The target is the heme-degrading monooxygenase IsdG: MFIAMNRFRIAKGQEDAFERIWLGRDSRLAELPGFLGFHLLKGPAAEDHTLYASHSSWASRADFDNWTQSEQFRSAHSSSGAGAGPGLYLGPPQFEGFEVRQTVPAAA

The starting binder is a nanobody, numbered sequentially along its chain: QVQLQESGGGLVQAGGSLRLSCAASGSTRNIISMGWYRQAPGKQREFVAISDLWFPIYAGSVKGRFTISRDNAKNTVYLQMNSLEPEDTAVYYCNVWNFTNQYWGQGTQVTVSA

All structures are predicted, and every effect described here comes from a computed assessment of the interface rather than a measurement.

Problem: How does the starting nanobody respond to D52E+F99Y, in CDR2 and CDR3?

Solution: The pair is computed to be about neutral, so the starting design remains the current lead. Binder E52 repeats what aspartate does, hydrogen bonding to target N6 and H77 and resting on P93. Binder Y99 keeps the phenylalanine's contacts with target F2, R61, F95 and G97, and its added hydrogen bond to the G97 backbone brings no evident gain.

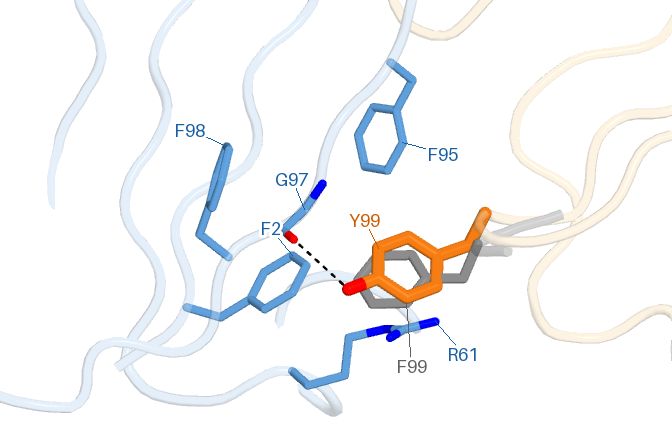
F99Y is shown among target F2, R61, F95 and G97, with the old side chain gray, the new one orange and target residues blue. The close-ups each come from a single predicted structure, whose polar contacts are dashed; some don't hold up in repeat predictions, and the text doesn't count them.

Problem: What comes of S51P+L53Y, both in CDR2?

Solution: This design is computed to be strongly unfavorable and has no reliable pose. In the current lead, binder S51 only grazes target H77, while L53 nestles against target F64, W67 and F95. Tyrosine may crowd that aromatic cluster, or proline may distort the loop.

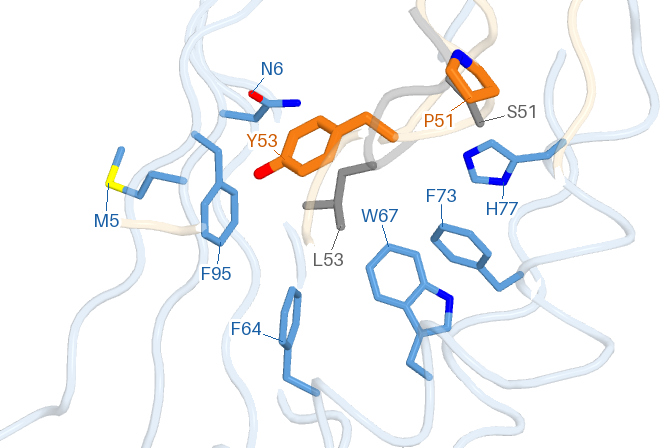
S51P+L53Y is laid onto the lead's pose near target F64, W67, H77 and F95.

Problem: What if the tyrosine comes with a different partner, as L53Y+F55G?

Solution: The combination is computed to be unfavorable, and its placement is uncertain. Besides changing the binder's leucine, it removes the F55 ring that covers target I21, W22, R25 and A82. Glycine offers nothing in its place and may loosen the loop.

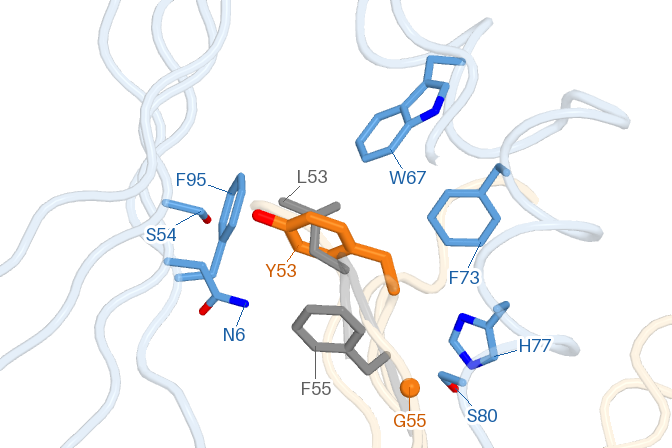
L53Y+F55G is shown with target W67, F73, H77 and S80.

Problem: How does CDR2 take L53T+Y58D?

Solution: These edits are computed to be unfavorable, with no dependable pose. Threonine is shorter and more polar than leucine, so it probably fills the target's aromatic cluster poorly. Binder Y58 only brushes target G83 and A84, but the new negative charge there could also matter.

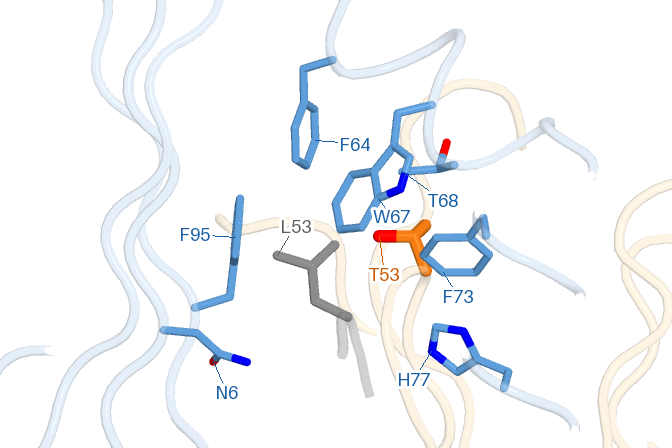
L53T is laid onto the lead's pose beside target F64, W67, F73 and F95.

Problem: What is the effect of N30V+W54L, in CDR1 and CDR2?

Solution: The effect is computed to be strongly unfavorable, leaving the binder without a trustworthy position. Binder W54 lies in a pocket lined by target residues including W22, R25, L29, F38 and W67, and hydrogen bonds to target S54. Leucine can neither fill that space nor make that bond, the likelier explanation, although valine also cannot keep binder N30's hydrogen bond to target R61.

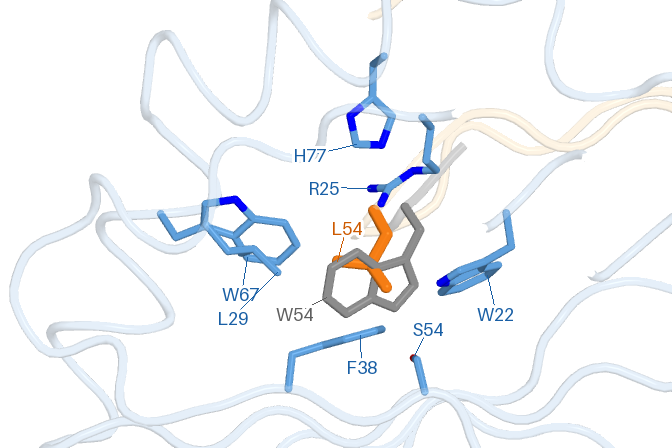
W54L is shown among target W22, R25, L29, F38, S54 and W67.

Problem: How does D52E+F99V compare with the starting design?

Solution: It is computed to be favorable and becomes the current lead. Binder E52 keeps its hydrogen bonds and now also touches target F8. Binder V99 gives up target G97 but retains F2, R61 and F95, while binder R29 gains hydrogen bonds to target N66 and Q69. Since D52E+F99Y is neutral, valine is preferred over tyrosine alongside E52, perhaps because a compact side chain lets the neighboring CDR1 settle closer.

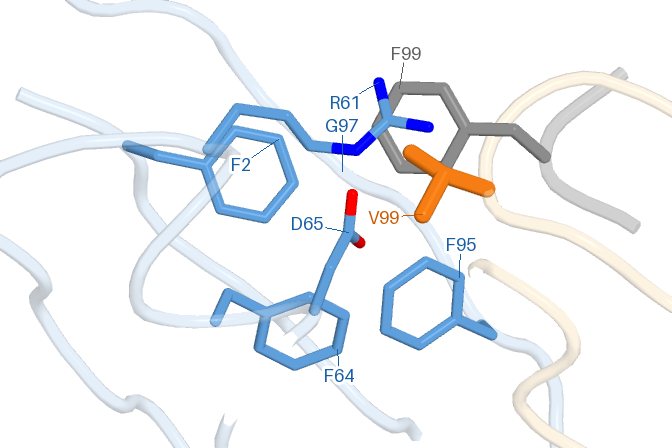
F99V is shown with target F2, R61, F64 and F95.

Problem: Building on that design, what does T28F+L53W do in CDR1 and CDR2?

Solution: The change is computed to be unfavorable. Binder T28 only skims target Q69, and F28 finds no lasting partner. Binder W53 adds target N6 and F73 to the leucine's nonpolar contacts, but binder R29 loses both hydrogen bonds and binder W54 leaves target N6. The larger ring may gain its contacts by displacing its neighbors.

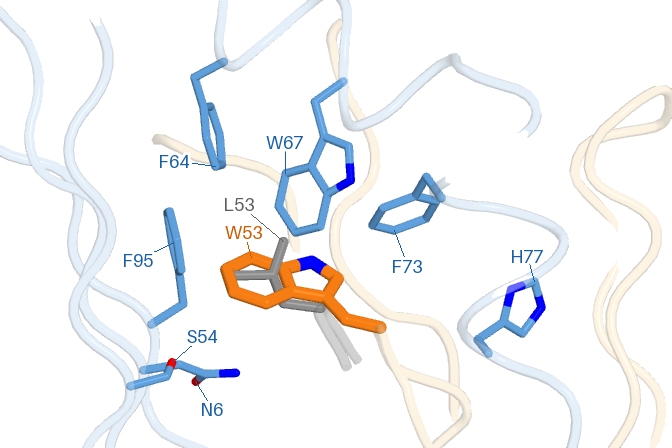
L53W is shown among target N6, F64, W67, F73 and F95.

Problem: Where does I32V+W54V, again in CDR1 and CDR2, leave the design?

Solution: Together the valines are computed to be strongly unfavorable, and no convincing pose emerges. Binder I32, which leans on target F64 and F95, loses just one carbon, whereas binder W54 loses its whole ring system. Both designs that shrink this tryptophan fare badly, suggesting that its pocket needs filling.

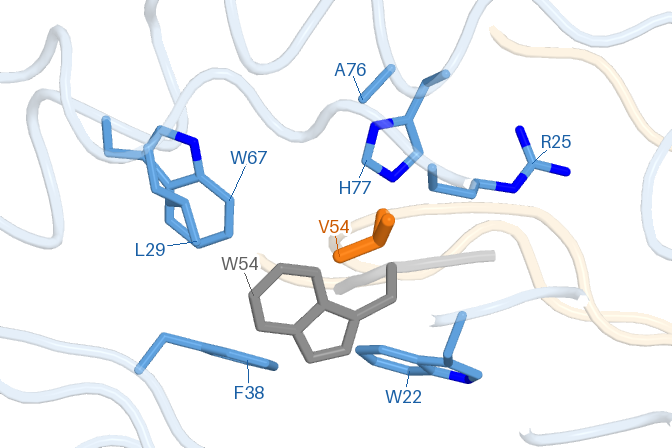
W54V is shown with target W22, R25, L29, F38 and W67.

Problem: What happens with R29K+F55Y, one edit in CDR1 and one in CDR2?

Solution: Although chemically conservative, the pair is computed to be strongly unfavorable. Binder K29 keeps the backbone hydrogen bond to target Q69 but loses arginine's bond to N66. Binder Y55 stays on target I21, W22 and R25, trades F8 for G83 and hydrogen bonds to the I21 backbone. These modest shifts do not explain so large a drop.

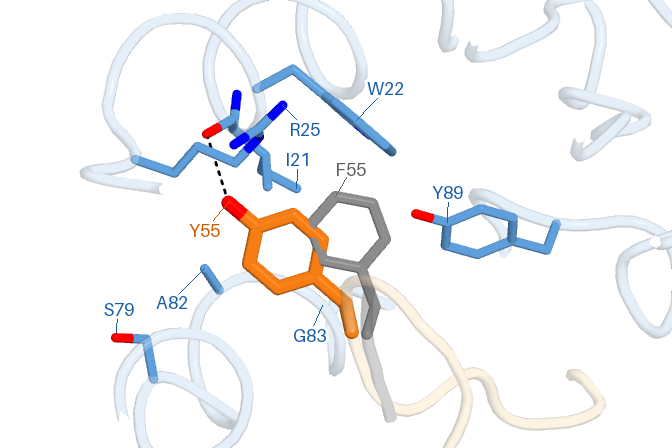
F55Y is shown beside target I21, W22, R25 and G83.

Problem: What about I50F+P56I, both in CDR2?

Solution: This design is computed to be favorable and takes over as the current lead. Binder F50 lies on target P92 as isoleucine did, and binder Y37 and I57 now join it; aromatic rings often stack well on proline. Binder P56 hardly meets target S79, whereas I56 makes a backbone hydrogen bond to S80, possibly helped by removing proline's constraint. Either edit could supply the gain, which comes despite binder R29 losing its bond to target N66.

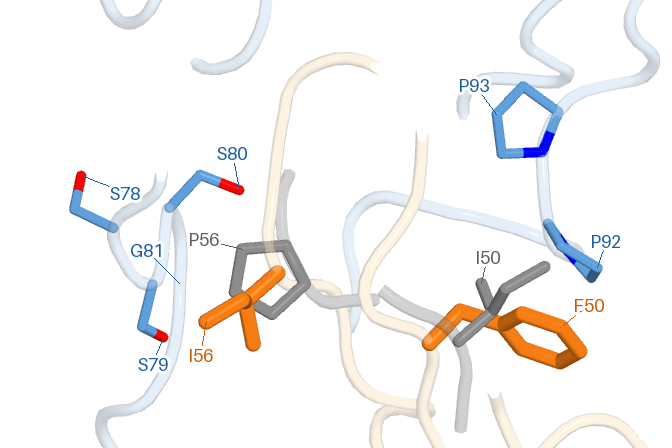
I50F+P56I is shown with target S79, S80, P92 and P93.

Problem: How does the current lead respond to N30D+F50W?

Solution: The response is computed to be strongly unfavorable. Binder N30 is by now only loosely near target R61 and D65, and D30 forms a salt bridge with R61. Binder W50 still meets target P92, but binder I57 slips from P92 to P93 and binder W54 loses target F8. The bulkier ring may disturb the packing, or target D65 may repel the aspartate; the salt bridge does not rescue the design.

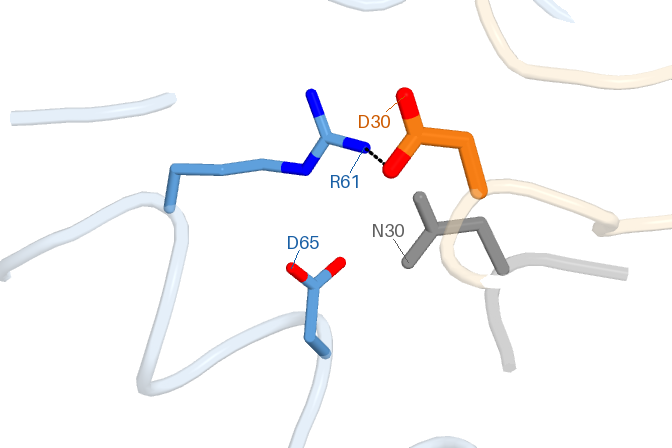
N30D is shown next to target R61 and D65.

Problem: What follows from E52K+V99I?

Solution: The result is computed to be strongly unfavorable, with no settled pose. Binder E52 hydrogen bonds to target N6 and H77, and lysine reverses its charge and cannot accept hydrogen bonds through its side chain. That seems more disruptive than adding one carbon to binder V99 against target R61, F64 and F95, though the two are not tested apart.

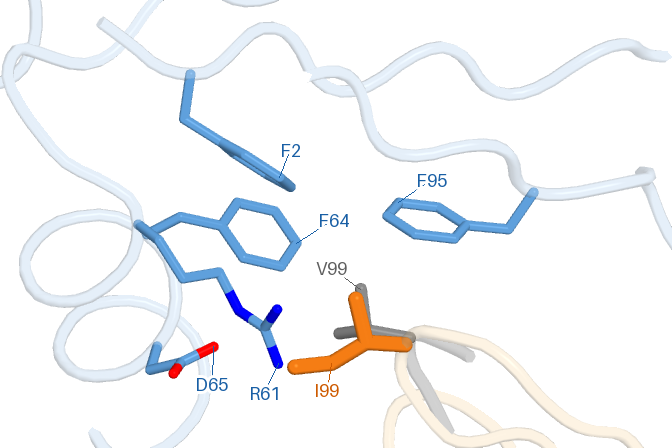
V99I is laid onto the lead's pose near target R61, F64 and F95.

Problem: How does F55N+I56D fare in CDR2?

Solution: The polar pair is computed to be favorable, making this design the current lead. Binder N55 exchanges the ring's packing on target F8, I21, W22 and R25 for a hydrogen bond to R25. Binder D56 replaces the bond to target S80 with hydrogen bonds to H77, S79 and the S78 backbone. Nearby, binder S51 bonds to target H77 and binder W54 to the S78 backbone, although binder L53 loses its bond to H77. Short polar side chains appear to suit this serine-rich target loop, and position 55 evidently can do without a ring in this setting.

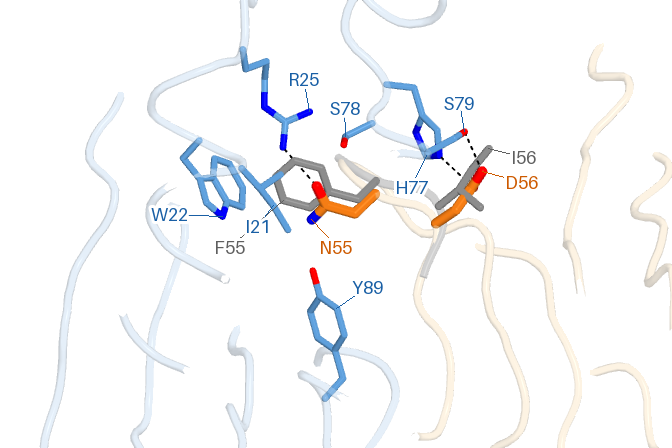
F55N+I56D is shown with target R25, H77, S78 and S79.

Problem: What does F50L+L53A do to this design?

Solution: It is computed to be strongly unfavorable, and the pose becomes unreliable. Binder position 50 loses its ring against target P92, and alanine is probably too short to reach target F64, W67, F73 and F95 as binder L53 does.

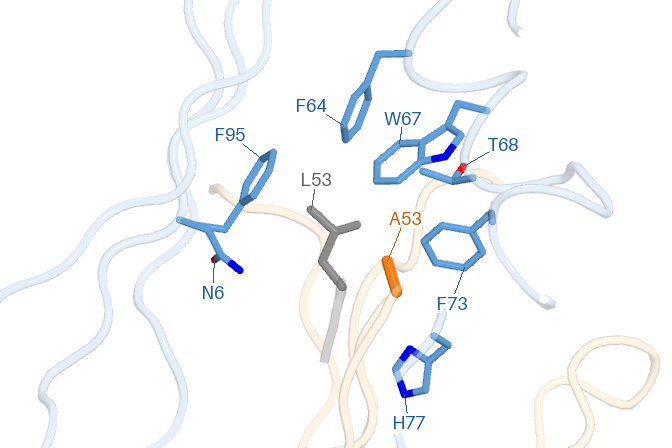
L53A is laid onto the lead's pose among target F64, W67, F73 and F95.

Problem: What is the outcome of N30S+Y58F?

Solution: These edits are computed to make little difference, and the current lead stays. Binder S30, like the asparagine, scarcely reaches target R61. Binder F58 rests on target G81 and A82 just as tyrosine does, so the hydroxyl seems dispensable.

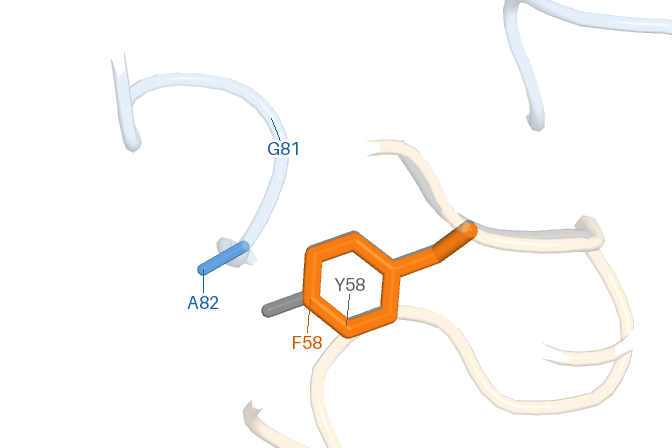
Y58F is shown beside target G81 and A82.

Problem: How does F50Y+E52S compare with the current lead?

Solution: The pair is computed to be strongly unfavorable and yields no credible pose. Serine is probably too short to reproduce binder E52's hydrogen bond to target N6 and its packing on F8 and P93. Tyrosine also adds a hydroxyl to the ring lying on target P92, so the cause remains shared or uncertain.

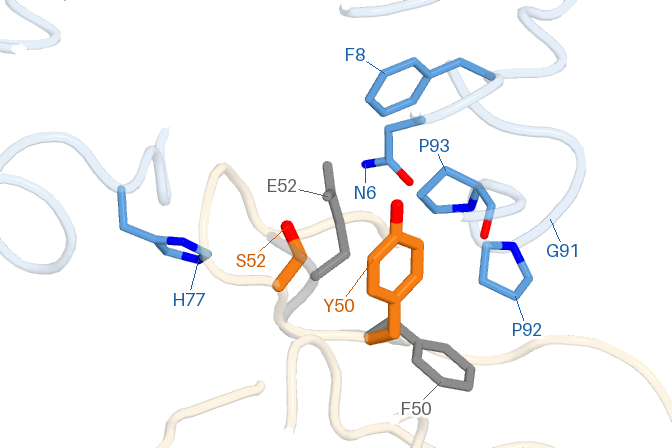
F50Y+E52S is laid onto the lead's pose near target N6, F8, H77, P92 and P93.

The best design overall carries I50F+D52E+F55N+P56D+F99V. It is computed to be far more favorable than the start, with a confidently predicted interface: QVQLQESGGGLVQAGGSLRLSCAASGSTRNIISMGWYRQAPGKQREFVAFSELWNDIYAGSVKGRFTISRDNAKNTVYLQMNSLEPEDTAVYYCNVWNVTNQYWGQGTQVTVSA

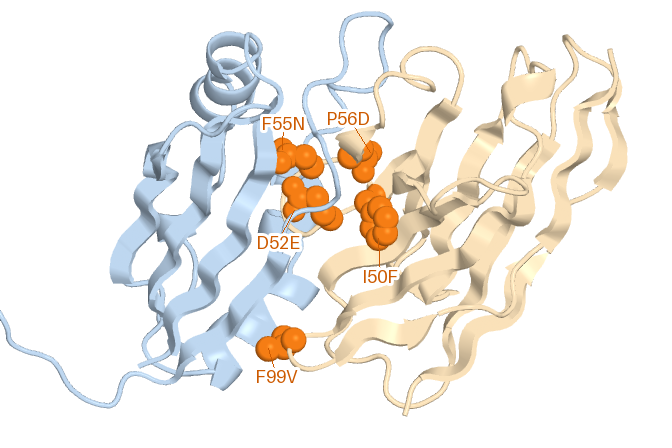
The final complex shows the target in pale blue and the binder in pale orange, with side chains that differ from the start as orange spheres.

For this target, the predictions favor an interface carried mainly by CDR2. At its center, they favor binder W54 filling the pocket around target W22, L29, F38 and W67, and a medium-sized nonpolar L53 against target F64, W67, F73 and F95. Binder position 52 does well with an acidic side chain reaching target N6, position 50 with phenylalanine on target P92, and position 99 with a compact valine by target R61 and F95. Binder N55 and D56 together supply hydrogen bonds to target R25 and the H77 to S79 loop, while positions 30 and 58 tolerate mild changes.

The predictions argue against shrinking binder W54, resizing L53 or F50, adding a hydroxyl at position 50, and putting lysine or serine at position 52, although each warning rests on paired edits. They favor preserving the fit of the nonpolar core and adding polar contacts around it, since an extra contact or salt bridge does not by itself ensure a better design.